Antibody variants against a Bacteroidota DUF4286 domain-containing protein

A helical glutamate, cupped by hydrogen bonds from the heavy-chain loops, was the most distinctive residue of the site on this DUF4286 domain-containing protein from Bacteroidota. The binder was an antibody Fv. Every structure here was predicted and every binding outcome inferred from those predictions, with nothing measured.

Target: MIVFNNTIKIDPFIEEAWLQWLIQEHIPEIMALGLFTEWKMFRLLEQDDTEGMTFVIQYFAPSLENYYQFTEEFAPALQRRSFDKWGDRFIAFRTIMEVVH

Starting design: VH: QVQLVQSGAEVKKPGASVKVSCKASGYTFTDGGIHWVRQAPGQGLEWMGRILARSGFTKYAPRLQDRVTMTRDTSTSTVYMELSSLRSEDTAVYYCARKHPKSYEKGFGFAYWGQGTTVTVSS VL: DVVMTQSPLSLPVTLGQPASISCKSSQSLSPTALKLLTNWFQQRPGQSPRRLIYKLSDRDSGVPDRFSGSGSGTDFTLKISRVEAEDVGVYYCMQSLKGLPTFGQGTRLEIK

Folding the sequences together gives this model.
Amino acid sequence: MIVFNNTIKIDPFIEEAWLQWLIQEHIPEIMALGLFTEWKMFRLLEQDDTEGMTFVIQYFAPSLENYYQFTEEFAPALQRRSFDKWGDRFIAFRTIMEVVH
Amino acid sequence: QVQLVQSGAEVKKPGASVKVSCKASGYTFTDGGIHWVRQAPGQGLEWMGRILARSGFTKYAPRLQDRVTMTRDTSTSTVYMELSSLRSEDTAVYYCARKHPKSYEKGFGFAYWGQGTTVTVSS
Amino acid sequence: DVVMTQSPLSLPVTLGQPASISCKSSQSLSPTALKLLTNWFQQRPGQSPRRLIYKLSDRDSGVPDRFSGSGSGTDFTLKISRVEAEDVGVYYCMQSLKGLPTFGQGTRLEIK
Repeated sequence: MIVFNNTIKIDPFIEEAWLQWLIQEHIPEIMALGLFTEWKMFRLLEQDDTEGMTFVIQYFAPSLENYYQFTEEFAPALQRRSFDKWGDRFIAFRTIMEVVH
Repeated sequence: QVQLVQSGAEVKKPGASVKVSCKASGYTFTDGGIHWVRQAPGQGLEWMGRILARSGFTKYAPRLQDRVTMTRDTSTSTVYMELSSLRSEDTAVYYCARKHPKSYEKGFGFAYWGQGTTVTVSS
Repeated sequence: DVVMTQSPLSLPVTLGQPASISCKSSQSLSPTALKLLTNWFQQRPGQSPRRLIYKLSDRDSGVPDRFSGSGSGTDFTLKISRVEAEDVGVYYCMQSLKGLPTFGQGTRLEIK
């Protein structure tokens, strides 16, 4: 099981609209591809939130093949769409992890 | 402009192999995969498989997985499809195709197709 | 194991008349998946396939507005409001759930 982990610090000015868009549009579109089996969302605690909160969104793929198909065939379009909508008002850090237990 | 240019027509005997090339231009080659679709005379489109250009991961149609191999050469922006143990029913036009990877507004279907490569298998 | 079934397989039409092509999937998709993954292609005689419709209903570049796509659940339709001579060819629906493209059998459109 592969986890595509997205850590995002969001400008407080756009946070509410971004969360609504994320849950109602973006996550459903990613999941609709059928390459991931589930998703989870978290808020990081013990952070300096004065310049915005930090969220983590995880997508679970059954294999590296599913993950690489997502990143090579779909992610560039989805990332461009996100940038076109929100600009640089969020900071994203992306990691790939394997479930070990 | 995105272009997919395929190698020329081939005539083969049963039991031989064929290797068709698809040279990509007009985009960053590692920005997506190349799919292969064939069409036997008077028949519909059959998806054969795809190769992801950056990672090299392949996925093949189950009916062909024992006979098809796809490779890529990033230095020449070229994908190859090889079909082994040829039979007369492998006579077809072979197309390479790709999705539009960078524009959500242009969707995820096959926006770009090669010109096709006719492969004839005859005894 | 998605199967795409087109009807009719052969469609003779008088010039200037409407045409309708149906496609049915063996699996029902969510409205979001249906929009993202449903495509129509045209193949004119002797040519490579050309994408007509993507995202269920969006026309590709250079596709005339007489072409339209729609659908819900398992059923999808391509319509041509007024058939022209250049519309002769074979039309294919496609879906690509789980990264696996699946084509319908094709519908051959001819002028009577």

Numbering is sequential along each chain. Binder residues carry H: (heavy) or L: (light), and target residues have no prefix. A script chose the substitutions, making each variant from the best design so far, called the parent.

At the start, that glutamate, Glu72, was held by the backbone of H:Gly32 in CDR-H1 and by H:Ala53 through H:Ser55 in CDR-H2. Neighboring Glu73 met H:His35 and H:Lys99. In CDR-H3, H:Tyr104 hydrogen-bonded to Glu29 and Arg81, while H:Phe108 lay against Phe74, Ala77 and Leu78.

For the H:p.Lys102Tyr variant, the predicted strength of binding grew, and it became the parent. This CDR-H3 lysine had only grazed Pro76, Ala77 and Arg80, and the tyrosine sat just as loosely beside Ala77 and Arg80. Removing a positive charge near Arg80 may have helped, but the contacts offered no clear explanation.

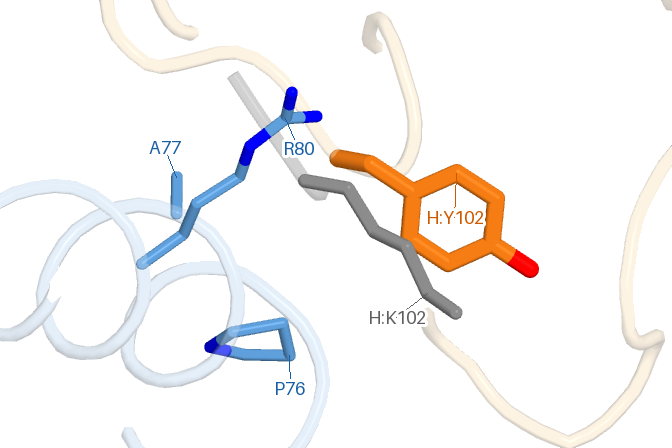
H:p.Lys102Tyr, with the old side chain in gray, the new one in orange and target residues Pro76, Ala77 and Arg80 in blue. In every panel, a dashed line is a polar contact in that particular model; the text goes by what most predictions agree on, which may be fewer bonds.

H:p.His100Tyr likely made a better binder than the parent and was carried forward. Neither side chain had a steady hold on the target. However, the adjacent H:Pro101 gained a backbone hydrogen bond with Ala77, while H:Tyr104 lost its packing there, so the benefit may have come from a shift in CDR-H3.

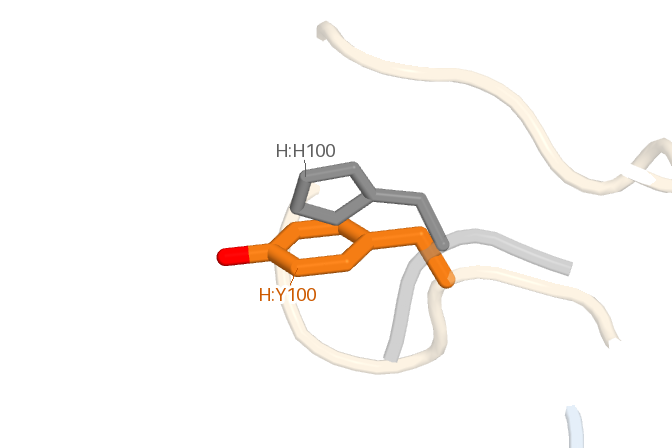
H:p.His100Tyr, with no target residue near enough to draw.

The H:p.Arg50Leu variant was predicted to be neither stronger nor weaker than the parent, and was not kept. Leucine gave up this CDR-H2 arginine's salt bridge to Glu65 and hydrogen bond to Gln69. New hydrogen bonds from H:Lys59 to Asn66 and Gln69 may have compensated.

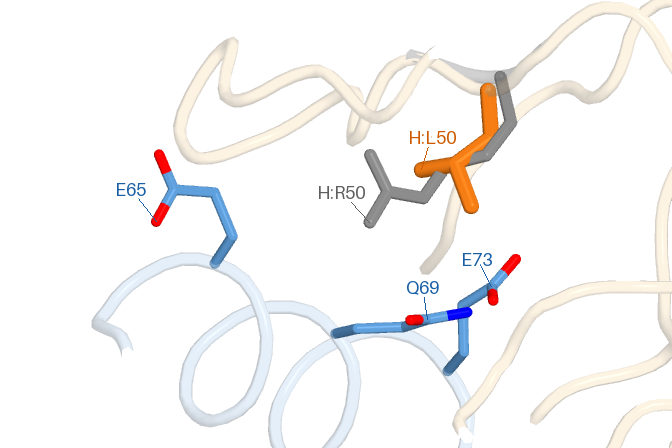
H:p.Arg50Leu with Glu65, Gln69 and Glu73.

In the variant combining H:p.Ala53Leu, H:p.Lys99Tyr and H:p.Pro101Ala, the modelled bond with the target was stronger than in the parent, and all three were carried forward. H:Tyr99 traded the lysine's salt bridge with Glu73 for packing that spanned Glu73 and Phe74. H:Leu53 kept the backbone bond to Glu72, whereas H:Ala101 lost the one to Ala77. Nearby, the H:Gly33 backbone bonded to Glu73 and H:Tyr100 settled against Pro76. An aromatic ring plausibly suited the surface beside Phe74, though this variant could not apportion the credit.

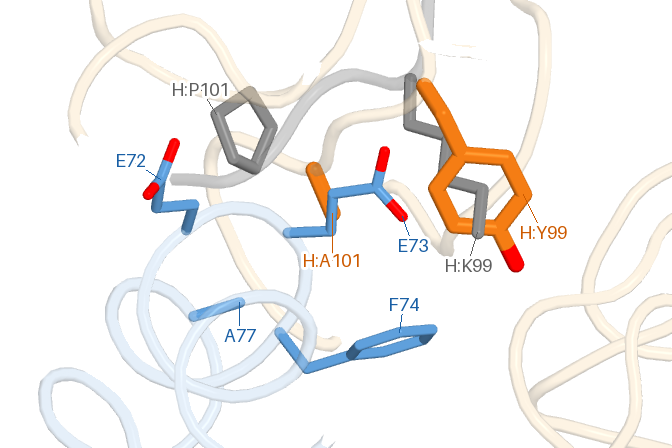
H:p.Lys99Tyr and H:p.Pro101Ala with Glu72, Glu73, Phe74 and Ala77.

H:p.Phe57Ser read as a non-event for predicted binding, and the parent stayed. The CDR-H2 ring had covered Leu64, Glu65 and Tyr68, while serine reached only Tyr68. The H:Gly33 bond to Glu73 also disappeared, suggesting that neither it nor the broader coverage was essential.

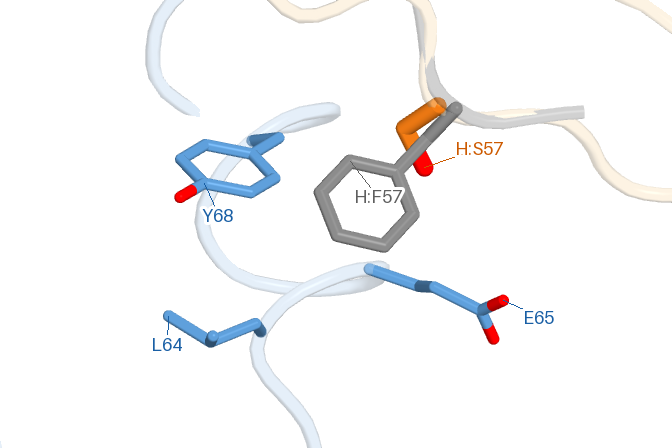
H:p.Phe57Ser with Leu64, Glu65 and Tyr68.

For the H:p.Ser103Asp variant, computed binding strength persisted at about the same level, and the parent was retained. Serine had skimmed Ala77 and Arg80, and aspartate skimmed only Ala77. The added negative charge at this edge of CDR-H3 formed no salt bridge with Arg80.

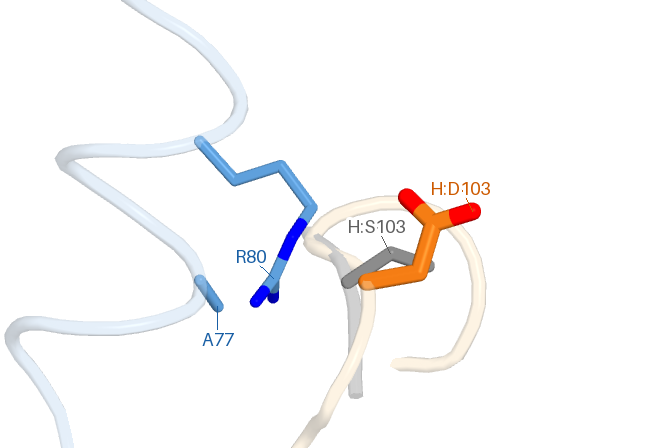
H:p.Ser103Asp with Ala77 and Arg80.

H:p.Tyr99Ile likely made a poorer binder than the parent and was dropped. Isoleucine still rested on Glu73 but no longer reached Phe74, and the H:Gly33 bond to Glu73 was lost. Hydrophobicity alone therefore seemed insufficient here, with the longer, flat ring fitting better than a short branched chain.

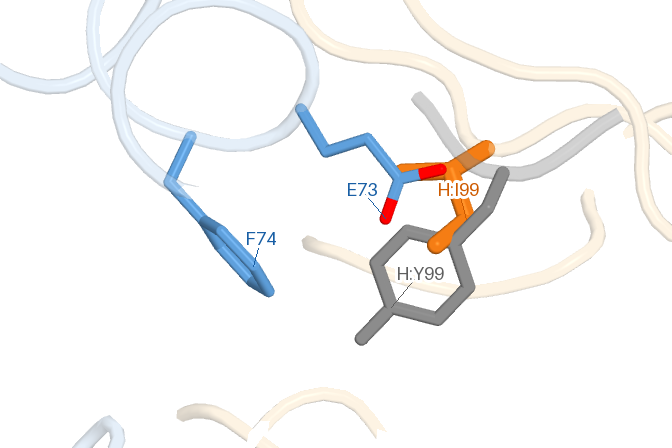
H:p.Tyr99Ile with Glu73 and Phe74.

The H:p.Gly33Gln variant, built from the same parent, was predicted to be much the weaker binder and was discarded. Glutamine pressed against Glu73 in place of glycine's backbone hydrogen bond. Across CDR-H2, H:Arg50 lost packing with Glu65, H:Leu52 with Glu73 and H:Phe57 with Leu64. This suggested that a side chain here in CDR-H1 crowded the approach to the helix.

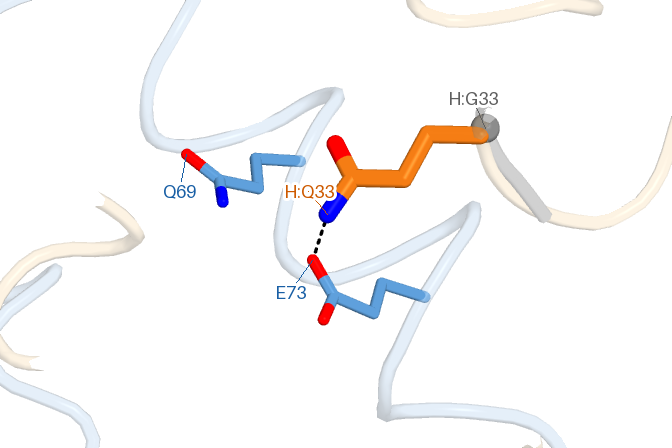
H:p.Gly33Gln with Gln69 and Glu73.

In the H:p.Gly33Lys variant, the modelled bond with the target was far weaker than in the parent, which stayed. Lysine lay along Glu72 and Glu73 and hydrogen-bonded to the Glu72 backbone, but made no salt bridge. The bonds from H:Gly32 to Glu72 and from H:His35 to Glu73 vanished along with glycine's own. A complementary charge apparently could not pay for disturbing this network.

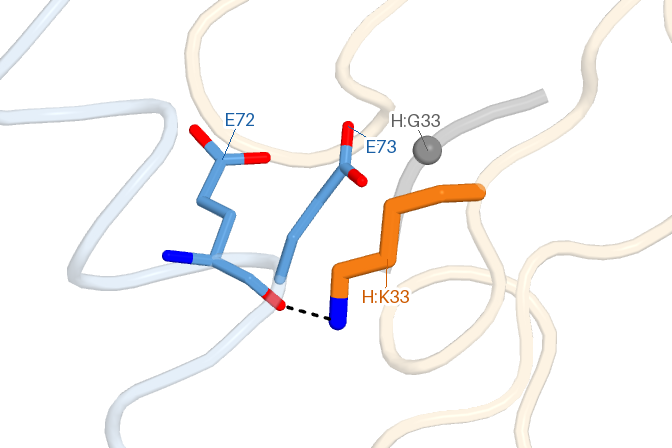
H:p.Gly33Lys with Glu72 and Glu73.

Together, H:p.Ala101Ser, L:p.Thr32Leu and L:p.Asp58Asn amounted to little change in predicted binding and were not kept. In CDR-L1, L:Leu32 added Pro28 to the threonine's contacts with Glu29 and Ala32. H:Ser101 remained marginal to the interface, and position L:58 in CDR-L2 had no stable contact before or after. H:Phe108 lost its packing with Leu78, so small effects may have cancelled.

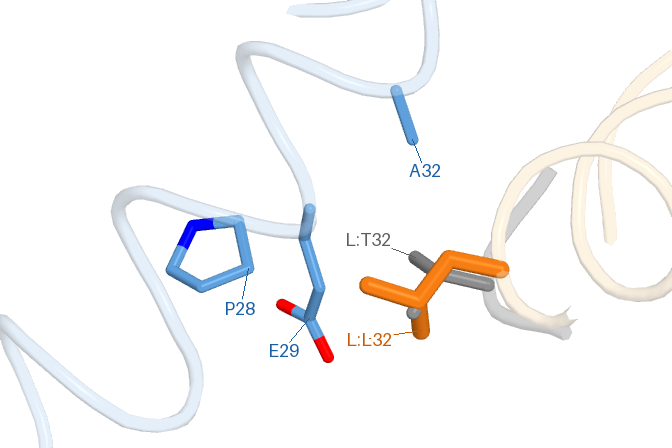
L:p.Thr32Leu with Pro28, Glu29 and Ala32.

For the variant with H:p.Tyr100Arg, L:p.Leu36Tyr and L:p.Lys98Asn, predicted binding strength shrank sharply, and the set was rejected. H:Arg100 gave up the packing against Pro76, and L:Asn98 in CDR-L3 kept the backbone bond to Leu33 but lost Gly34. In CDR-L1, L:Tyr36 kept the leucine's contact with Glu29, hydrogen-bonded to it and reached Leu78, while H:Tyr104 lost its hold on both residues. The two tyrosines may have competed for one spot, although no substitution could be blamed alone.

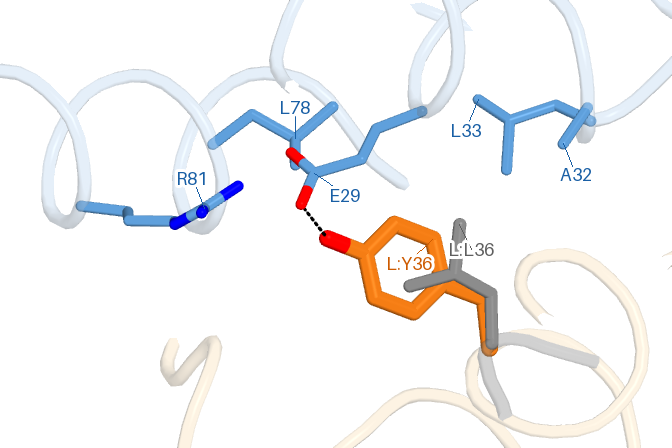
L:p.Leu36Tyr with Glu29, Ala32, Leu33, Leu78 and Arg81.

H:p.Leu52Phe, H:p.Ser55Arg and H:p.Ser103His together likely made a poorer binder than the parent and were dropped. H:Phe52 lost the leucine's contact with Tyr68, H:Arg55 replaced serine's hydrogen bonds to Glu72 with a salt bridge, and H:His103 leaned on Arg80. Salt bridges also formed from H:Arg54 to Glu72 and from H:Lys59 to Glu65, but H:Gly32 and H:Gly33 lost their backbone bonds to Glu72 and Glu73. The added charge pairs seemed not to make up for the original close fit.

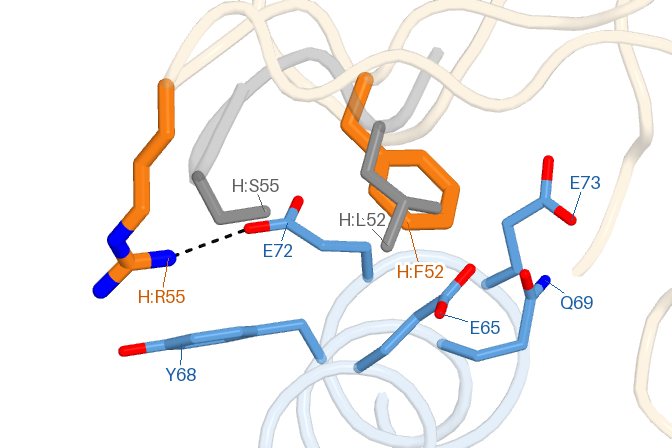
H:p.Leu52Phe and H:p.Ser55Arg with Glu65, Tyr68, Gln69, Glu72 and Glu73.

The H:p.Tyr104Asn variant was computed to be a much weaker binder than the parent and was discarded. Tyrosine had hydrogen-bonded to Glu29 and Arg81 while lying against both and against Leu78. Asparagine made no lasting contact, presumably being too short to span the gap, and L:Leu37 also lost its packing with Phe74.

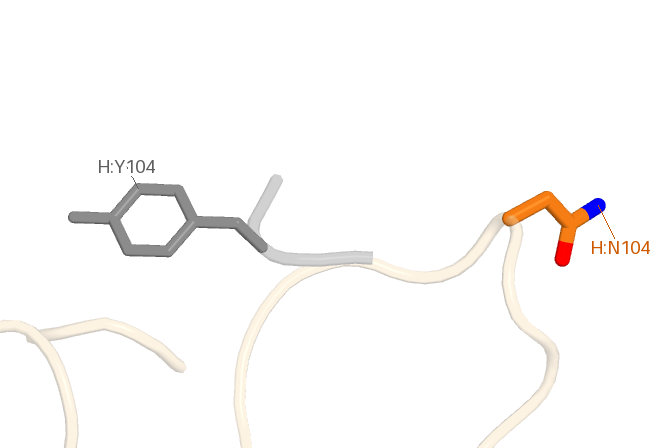
H:p.Tyr104Asn, with the old binder laid onto the new pose and no target residue near enough to draw.

In the H:p.Gly33Asn variant, the predicted bond with the target was weaker than in the parent, which again stayed. Asparagine touched and hydrogen-bonded to Glu73, but H:Gly32 lost its bond to Glu72, and packing by H:Arg50 and H:Leu52 loosened. The penalty was milder than with the longer glutamine or lysine, consistent with a shortage of room.

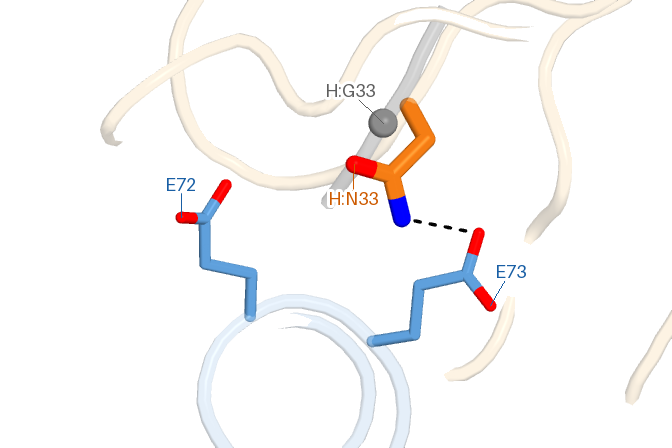
H:p.Gly33Asn with Glu72 and Glu73.

H:p.Tyr100Phe appeared neutral for predicted binding and was not adopted. Phenylalanine rested on Pro76 as tyrosine had, so the hydroxyl seemed dispensable. H:Tyr104 lost its packing with Glu29 and Leu78 and its hydrogen bond to Arg81, but kept the one to Glu29, which may matter more.

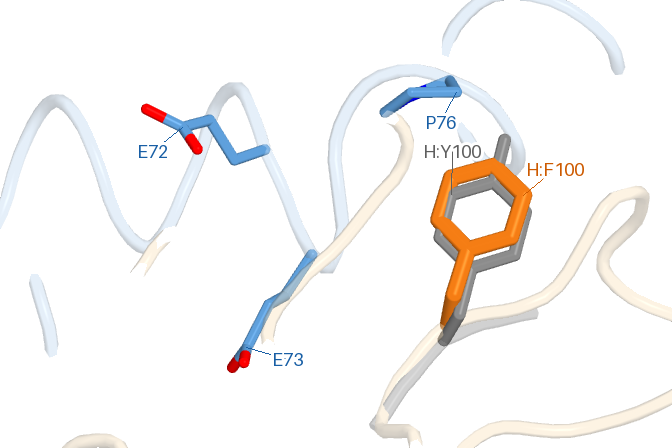
H:p.Tyr100Phe with Glu72, Glu73 and Pro76.

The best design overall carried H:p.Ala53Leu, H:p.Lys99Tyr, H:p.His100Tyr, H:p.Pro101Ala and H:p.Lys102Tyr, with the light chain unchanged. It was predicted to bind far better than the start, and its interface was modelled with confidence.

Final design: VH: QVQLVQSGAEVKKPGASVKVSCKASGYTFTDGGIHWVRQAPGQGLEWMGRILLRSGFTKYAPRLQDRVTMTRDTSTSTVYMELSSLRSEDTAVYYCARYYAYSYEKGFGFAYWGQGTTVTVSS VL: DVVMTQSPLSLPVTLGQPASISCKSSQSLSPTALKLLTNWFQQRPGQSPRRLIYKLSDRDSGVPDRFSGSGSGTDFTLKISRVEAEDVGVYYCMQSLKGLPTFGQGTRLEIK

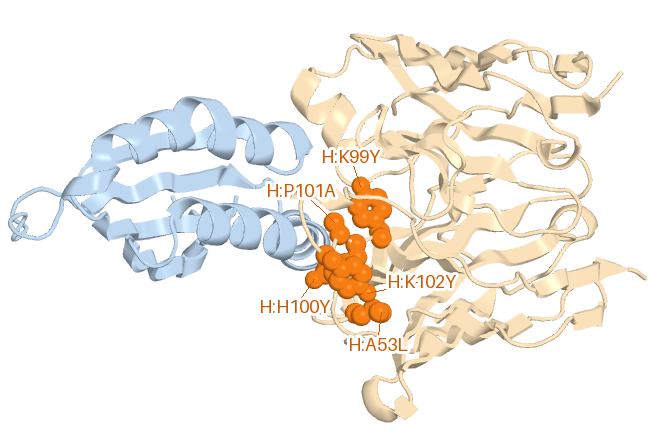
The whole final complex, with the target in pale blue, the binder in pale orange and side chains that differ from the start as orange spheres.

Against this target, the predictions favored a close, hydrogen-bonded fit around Glu72 and Glu73, supplied by the CDR-H1 and CDR-H2 backbones, H:His35 and H:Ser55, with glycine at H:33. They also favored an aromatic CDR-H3: tyrosine at H:104 to reach Glu29 and Arg81, tyrosine at H:99 to reach Phe74, either tyrosine or phenylalanine at H:100 beside Pro76, and tyrosine over lysine at H:102. Positions H:50, H:57 and H:103 tolerated the single substitutions tried.

The predictions went against added bulk at H:33 and against shorter, non-aromatic residues at H:99 or H:104. More tentatively, because those substitutions came in groups, they argued against enlarging H:52 and H:55, even for extra salt bridges, and against a residue at L:36 large enough to displace H:Tyr104 from Glu29.